Mutating a nanobody against a BLUF domain protein

The target is a BLUF domain protein from Sphaerotilaceae: MPESLVTPTVGCRFFYVSRLAPGQPVTVIAELLRVSRAFNRQHGITGALLFDGEHFAQLLEGDPAVVFPLAARIEADARHAEVDVRLRLEGAFPRLFEHWVCGWAEEEEVGARLVSAQAPALAQLTAFRELVEGSDVG

The starting nanobody, numbered sequentially like the target: QVQLVESGGGLVQAEGSLRLSCLVSGDSFNPFSIGWYRQAPGKQREFVARITLLGRIKYADSVRGRFTISKDNSKKTLYLQMGSLQPEDTAVYYCRLYNRGTYWGQGTQVTVSS

This is the structural model for those sequences.
Amino acid sequence: MPESLVTPTVGCRFFYVSRLAPGQPVTVIAELLRVSRAFNRQHGITGALLFDGEHFAQLLEGDPAVVFPLAARIEADARHAEVDVRLRLEGAFPRLFEHWVCGWAEEEEVGARLVSAQAPALAQLTAFRELVEGSDVG
Amino acid sequence: QVQLVESGGGLVQAEGSLRLSCLVSGDSFNPFSIGWYRQAPGKQREFVARITLLGRIKYADSVRGRFTISKDNSKKTLYLQMGSLQPEDTAVYYCRLYNRGTYWGQGTQVTVSS
Repeated sequence: MPESLVTPTVGCRFFYVSRLAPGQPVTVIAELLRVSRAFNRQHGITGALLFDGEHFAQLLEGDPAVVFPLAARIEADARHAEVDVRLRLEGAFPRLFEHWVCGWAEEEEVGARLVSAQAPALAQLTAFRELVEGSDVG
Repeated sequence: QVQLVESGGGLVQAEGSLRLSCLVSGDSFNPFSIGWYRQAPGKQREFVARITLLGRIKYADSVRGRFTISKDNSKKTLYLQMGSLQPEDTAVYYCRLYNRGTYWGQGTQVTVSS
């Protein structure tokens, strides 16, 4: 599924933060990468997943007919907890990412900048994008 | 409960080589990150090299090209191969593991004579 199939506008954005569930190994992200990369490419879903060793943050953008059912599965996934949906928007928005990527933030940076911060959701999305740009992505 | 034990430090002449080892005991050798830091006398502890989850490697600019980090999962051991050593590499070298918390070893002294 080549990236050239994505459009410059997306019909929804879904942005959340969460915490790796107690007892789950940090290696859970390897499984998430493998499955998510293939699915997201196939369905034109772009965005980013950040993991700092404790917390996740993710933006998904694309077609609401695909993204919202995926979001429901993510919210129900027992491998993380304390899921806090910061944005759940339907409409017409500029696409922010050309691909779906996974980034490893520095230890605790997602927690400090996104989970603990008392900023409005759009400011948090800006901080999220800055963290993705500063992280080792793949 | 994770414990880290460094070894392999010592005295070496400039341009020489040393290999440090860090034996990890406890329940995990697949942490979010594991690596090496160092602290020279009178200076703050500084990053040297680390292996992050899925095998990604990062080096401090001051050691890139001279040091190689690696690990052997079967022996639960992290290594630092140090080449082209200079007096400014003299420090106590610490193994650090991050996995929902930070663990440090006690350190091993590396001294590079001119």

All structures and binding effects here are computed, and however plausible, none has been measured.

Problem: What follows from mutating the nanobody's Pro31 to His, Ser33 to Tyr and Arg50 to Ala? Pro31 grazes the target's Val26, Ser33 hydrogen-bonds to its Glu107, and Arg50 forms a salt bridge with its Glu106.

Solution: Predicted binding is greatly reduced, with no reliable placement. Alanine cannot pair with glutamate, and tyrosine may crowd serine's space.

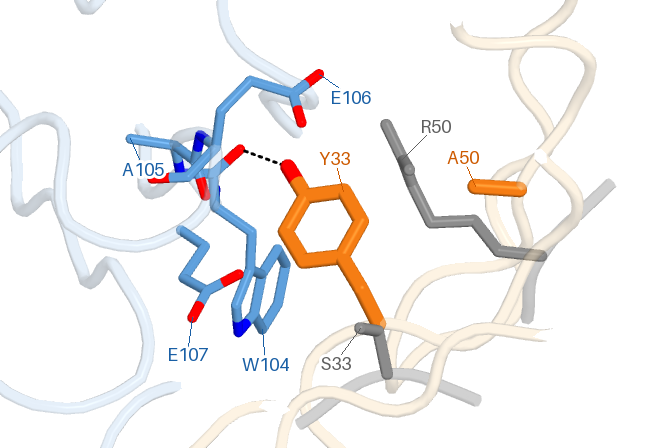
Ser33 to Tyr and Arg50 to Ala near target Glu106 and Glu107, with old side chains gray, new ones orange and target residues blue. The close-ups each come from a single predicted structure, whose polar contacts are dashed; a bond that most other predictions lack is treated as absent in the text.

Problem: What about Phe32 to Val, Leu54 to Ser, Arg56 to Leu and Tyr98 to Leu? Phe32 rests against target Phe51, Asp52, Gly53, Trp104 and Glu107. Leu54 meets target Trp104, Arg56 pairs with Asp136, and Tyr98 lies along Gly53, Glu107 and Glu108.

Solution: This is expected to hurt badly, leaving the pose uncertain. Two rings and a charge disappear together, so blame cannot be assigned.

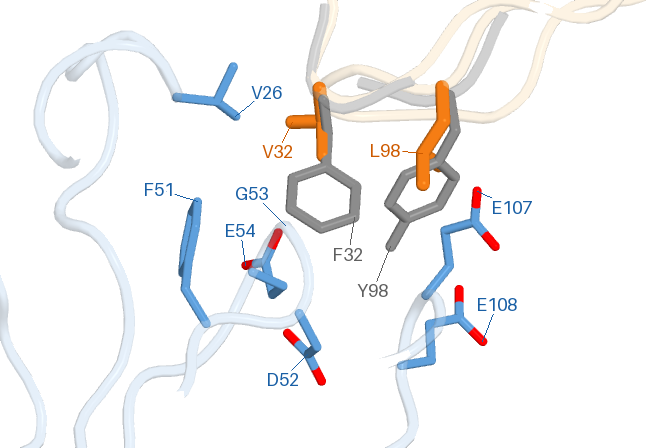
Phe32 to Val and Tyr98 to Leu, overlaid on the earlier pose, near target Phe51 and Glu107.

Problem: Suppose we mutate Arg50 to Tyr, Arg96 to Asn and Tyr98 to His? The arginines pair with target Glu106 and Glu107 respectively, and Tyr98 also touches Glu107.

Solution: The predicted loss is large, without a dependable pose. Removing positive charges probably suits this acidic loop poorly.

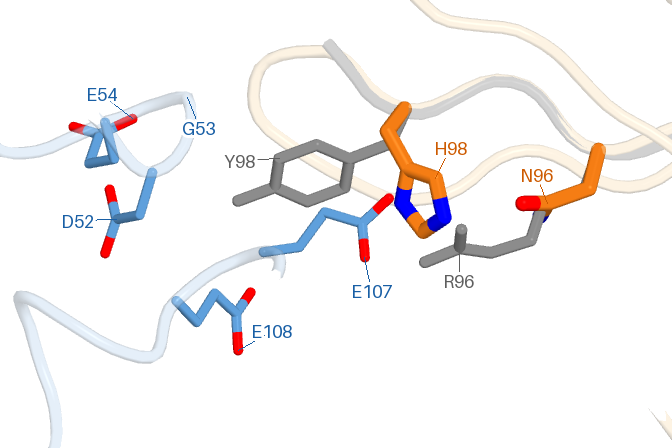
Tyr98 to His and Arg96 to Asn, overlaid on the earlier pose, near target Glu107 and Glu108.

Problem: How do Arg50 to Leu, Leu53 to Met, Leu54 to Trp and Arg56 to Glu fare? The arginines bridge to target Glu106 and Asp136. Both leucines touch target Trp104, and Leu53 also reaches Val26 and Thr27.

Solution: They are predicted to be harmful, and the placement is unclear. Glu56 could repel the aspartate that arginine attracts.

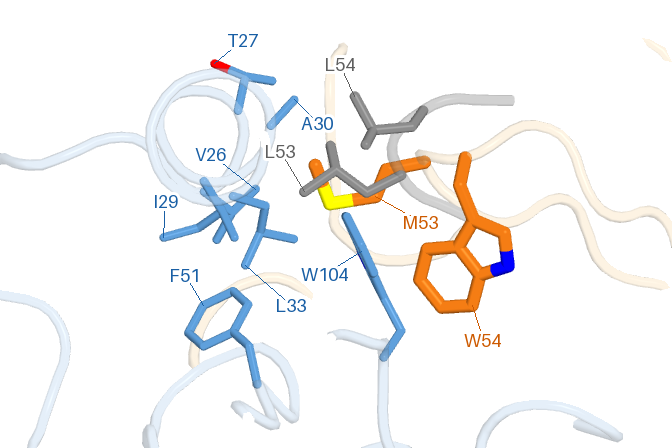
Leu53 to Met and Leu54 to Trp near target Val26 and Trp104.

Problem: What do Asn30 to Asp, Phe32 to Met and Arg50 to Lys do? Asn30 brushes target Val26 and Thr27, Phe32 contacts Phe51 and Trp104, and Arg50 pairs with Glu106.

Solution: Predicted binding is sharply reduced, and no trustworthy pose emerges. Lysine keeps the charge, so the missing ring, the added acid or arginine's particular shape may matter.

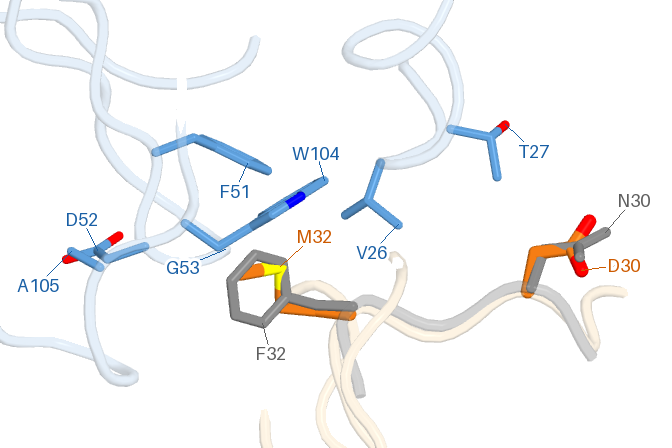
Phe32 to Met and Asn30 to Asp near target Val26, Phe51 and Trp104.

Problem: And Phe32 to Leu, Ser33 to Ala and Tyr98 to Phe? All three original residues touch target Glu107, Ser33 through a hydrogen bond.

Solution: Another large predicted loss, with the pose unresolved. Leucine may fill the space beside target Phe51 and Trp104 less well than a flat ring, though two hydroxyls also vanish.

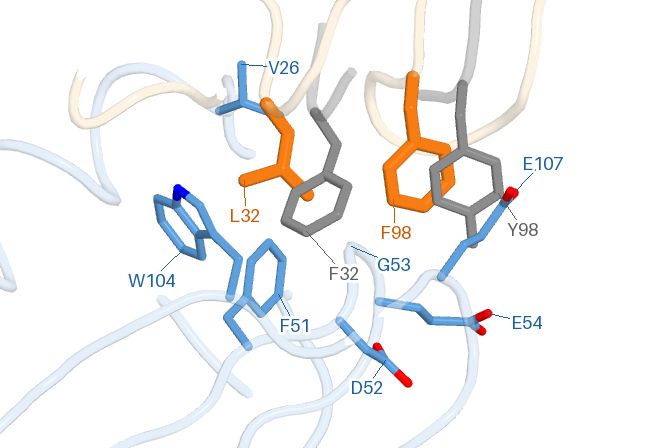
Phe32 to Leu and Tyr98 to Phe near target Phe51, Trp104 and Glu107.

Problem: What happens with Asn30 to His, Pro31 to Leu, Leu53 to Pro and Asn99 to Met? Leu53 sits against target Val26, Thr27 and Trp104, while the others just skim Val26.

Solution: The step is expected to hurt greatly and yields no credible placement. Proline may distort the loop and give up leucine's hydrophobic reach.

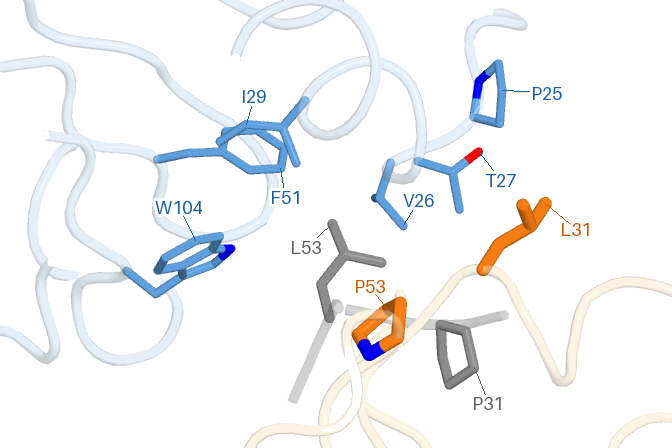
Leu53 to Pro and Pro31 to Leu, overlaid on the earlier pose, near target Val26 and Trp104.

Problem: What about Thr52 to Val, Leu53 to Met, Leu54 to Gln and Asn99 to Phe? Thr52 has no lasting contact, the leucines touch target Trp104, and Asn99 grazes target Val26.

Solution: Predicted binding is improved, making this the running best. Phe99 settles against target Leu20, Pro25, Val26 and Phe51, and Met53 keeps Val26 and Trp104. Val52 still has no lasting partner, Gln54 touches only lightly, and the nanobody's Arg50 and Arg100 lose salt bridges to target Glu106 and Glu54. Covering a hydrophobic patch with a ring plausibly helps, although no mutation is tested alone.

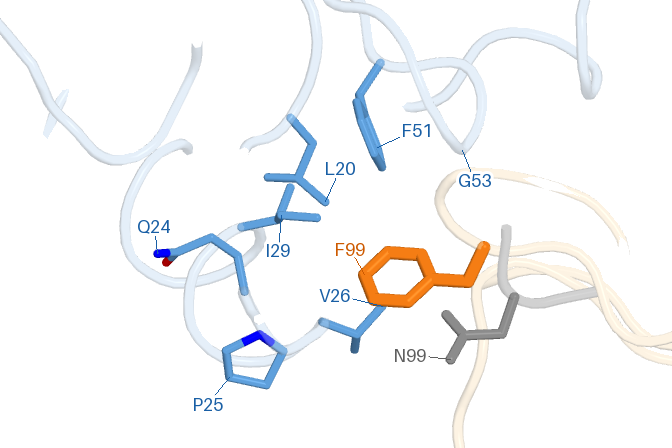
Asn99 to Phe near target Leu20, Pro25, Val26 and Phe51.

Problem: From this design, what do Pro31 to Ser, Gln54 to Leu and Tyr98 to Arg bring? Pro31 brushes target Val26, Gln54 skims Trp104 and Asp136, and Tyr98 lies along Gly53, Glu107 and Glu108.

Solution: They bring a large predicted loss and an uncertain pose. The contacts offer no explanation.

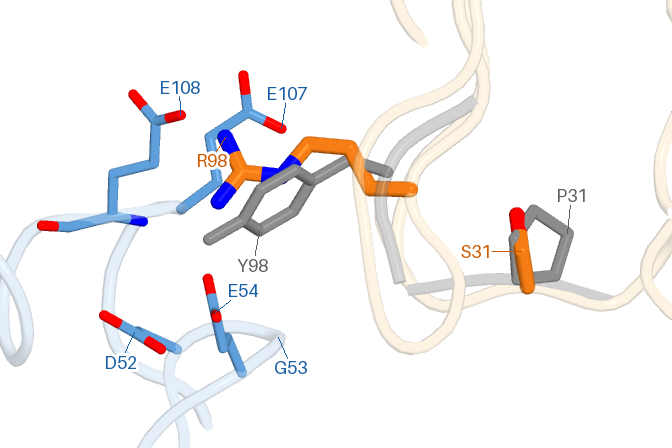
Tyr98 to Arg and Pro31 to Ser, overlaid on the earlier pose, near target Glu107 and Glu108.

Problem: How about Ser33 to His, Arg96 to Lys and Arg100 to Thr? Ser33 hydrogen-bonds to target Glu107, and Arg96 pairs with Glu107 and Glu108. Arg100 touches target Pro22 and bonds to the backbone of Leu20 and Gly53.

Solution: This is predicted to be very harmful, with no reliable placement. Threonine probably cannot match arginine's reach toward target Leu20.

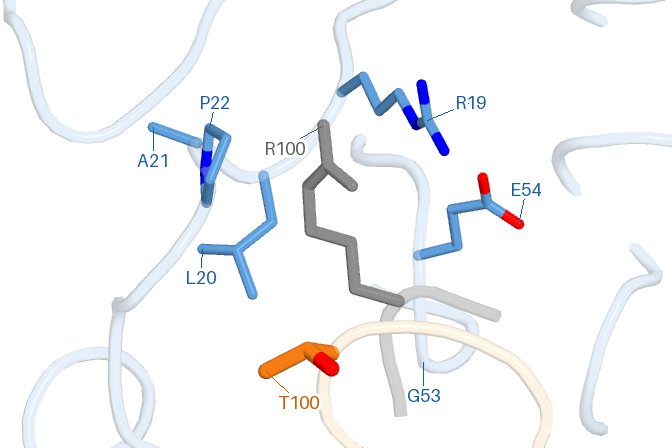
Arg100 to Thr, overlaid on the earlier pose, near target Leu20 and Pro22.

Problem: What if we combine Pro31 to Ser, Gly55 to Asp and Tyr98 to Arg? Pro31 grazes target Val26, Gly55 has no regular partner, and Tyr98 meets target Gly53, Glu107 and Glu108.

Solution: The predicted gain is large, and this becomes the running best. Arg98 hydrogen-bonds to the backbone of target Asp52, Ala105, Glu106 and Glu107, a job suited to its branched tip. Ser31 only grazes Val26, and Asp55 finds no partner. The nanobody's Arg50 switches from target Glu107 back to Glu106, Val52 reaches target Trp104, and Ser33 loses its hydrogen bond.

Arg98 looks important, yet it and Ser31 also appear in the ninth step. The difference lies in keeping Gln54 and adding Asp55, for reasons the contacts do not reveal.

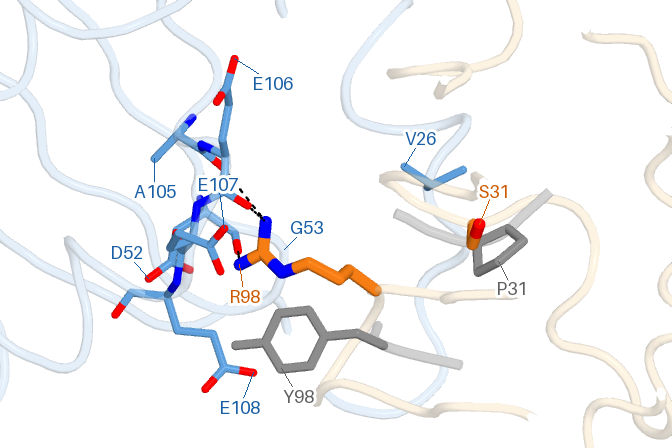
Tyr98 to Arg and Pro31 to Ser near target Val26, Asp52, Ala105, Glu106 and Glu107.

Problem: Building on that, how do Gln54 to Leu, Lys58 to Asn, Arg98 to Lys and Phe99 to Leu fare? Gln54 brushes target Val26, Lys58 pairs with Asp136, Arg98 bonds to the backbone around Glu106, and Phe99 covers Leu20, Pro25 and Val26.

Solution: Predicted binding is greatly reduced. The nanobody shifts, bringing Leu54 against target Leu33 and Arg34. Lys98 bridges to target Glu106 and Asp136, Asn58 has no salt bridge, and Leu99 retains only Val26. New charge pairs apparently cannot replace the earlier fit.

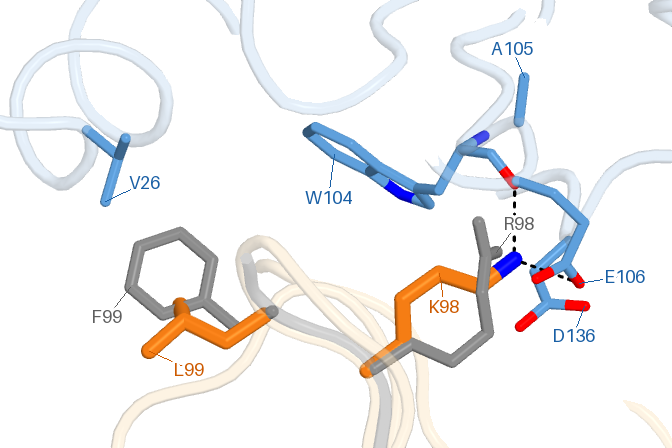
Arg98 to Lys and Phe99 to Leu near target Val26, Glu106 and Asp136, with the old nanobody overlaid on the new pose.

Problem: What comes of Arg98 to Lys, Arg100 to Met and Thr102 to His? The arginines bond to target backbone, Arg98 around Glu106 and Arg100 around Leu20, while Thr102 hydrogen-bonds to Glu108.

Solution: These are expected to hurt severely, and the pose is unresolved. Lysine and methionine probably cannot reproduce arginine's spread of hydrogen bonds.

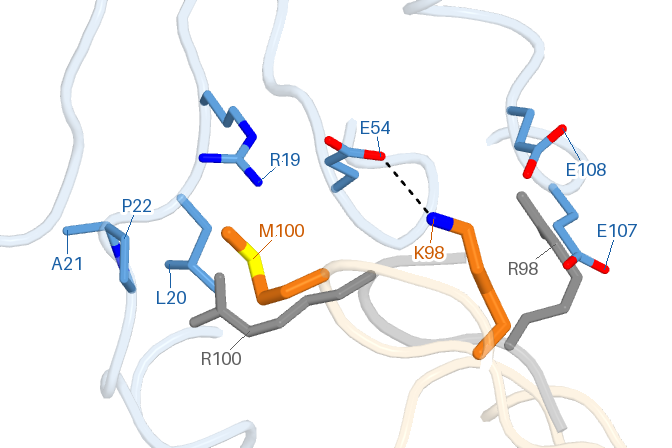
Arg100 to Met and Arg98 to Lys near target Leu20, Ala21 and Glu107.

Problem: And Phe32 to Met, Val52 to Phe, Arg56 to Gln and Arg98 to Ser? The first three touch target Trp104, Arg56 also pairs with Asp136, and Arg98 holds the backbone around Glu106.

Solution: A large predicted loss follows, without a dependable placement. Serine is probably too short for those bonds, and glutamine cannot form a salt bridge.

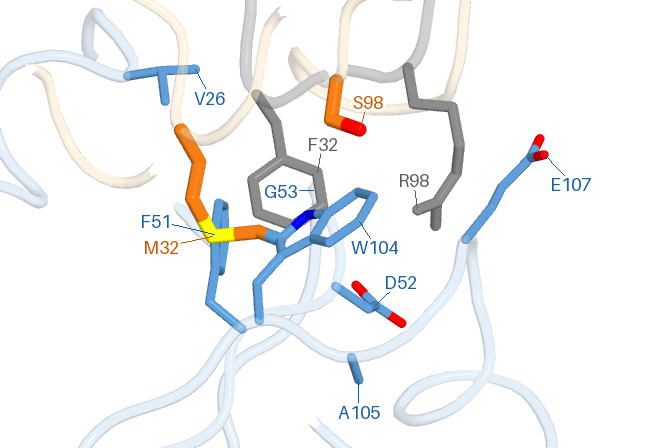
Phe32 to Met and Arg98 to Ser near target Phe51, Trp104 and Glu107.

Problem: What do Phe32 to Leu, Val52 to Ile and Phe99 to Trp do? Phe32 and Val52 contact target Trp104, and Phe99 covers Leu20, Pro25 and Val26.

Solution: They are predicted to be very harmful, leaving the pose in doubt. All remain hydrophobic, which suggests that shape matters too.

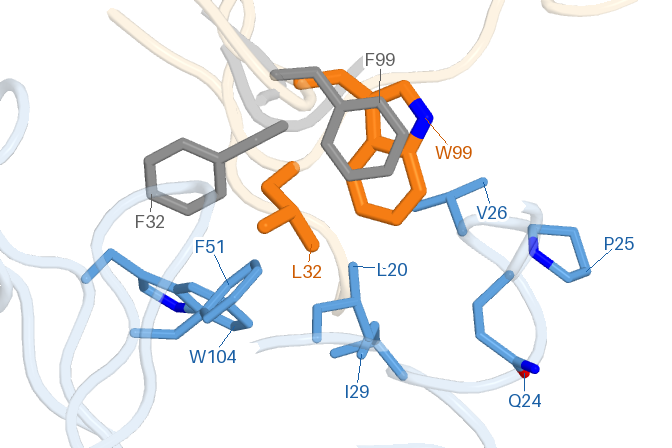
Phe99 to Trp and Phe32 to Leu near target Pro25, Val26 and Trp104.

Problem: What about Phe32 to Tyr, Gln54 to Leu and Phe99 to Asn? Phe32 meets target Phe51, Asp52, Gly53 and Trp104, Gln54 skims Val26, and Phe99 spans Leu20, Pro25 and Val26.

Solution: Predicted binding is much reduced. Tyr32 adds hydrogen bonds to the backbone of target Phe51 and Ala105, and Leu54 reaches Ala30 and Trp104. However, Asn99 keeps only Val26, and the nanobody's Lys58 loses target Asp136. Uncovering the hydrophobic patch may outweigh the new bonds.

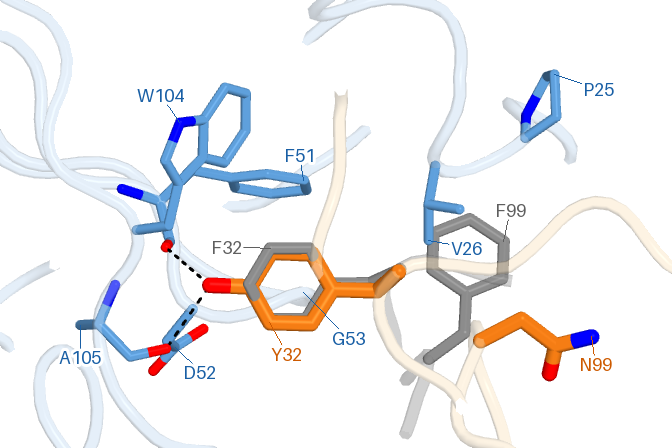
Phe32 to Tyr and Phe99 to Asn near target Val26, Phe51 and Ala105.

The best design overall comes from the eleventh step. It carries Ser31, Val52, Met53, Gln54, Asp55, Arg98 and Phe99, with a confidently modelled interface and a large predicted gain over the start: QVQLVESGGGLVQAEGSLRLSCLVSGDSFNSFSIGWYRQAPGKQREFVARIVMQDRIKYADSVRGRFTISKDNSKKTLYLQMGSLQPEDTAVYYCRLRFRGTYWGQGTQVTVSS

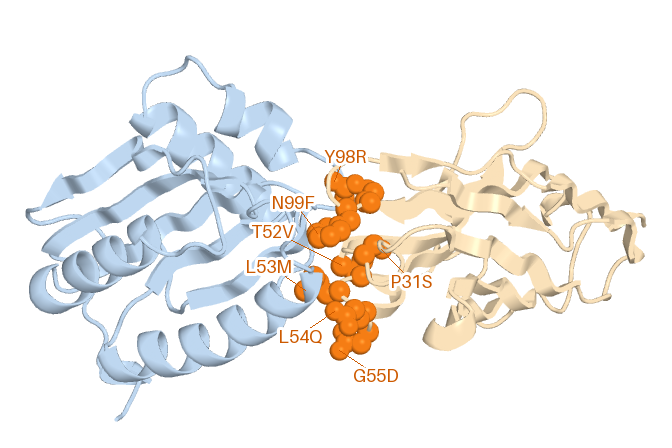
The final complex, with the target pale blue, the nanobody pale orange and side chains that differ from the start as orange spheres.

What does this target want? The predictions favor nonpolar side chains on its hydrophobic surface: the nanobody's Phe32 against Phe51 and Trp104, Val52 and Met53 against Trp104, and Phe99 over Leu20, Pro25 and Val26. They favor positive charges facing its acids, with Arg50 at target Glu106, Arg96 at Glu107, and Arg56 and Lys58 at Asp136. Arg98 and Arg100 supply long hydrogen-bond donors for exposed target backbone, and Thr102 bonds to target Glu108.

Because the mutations come in groups, these preferences are inferences. The predictions argue against replacing the nanobody's Phe32 or Phe99, trading its interface arginines even for lysine, or restoring Leu54 once Gln54 and its companions are in place.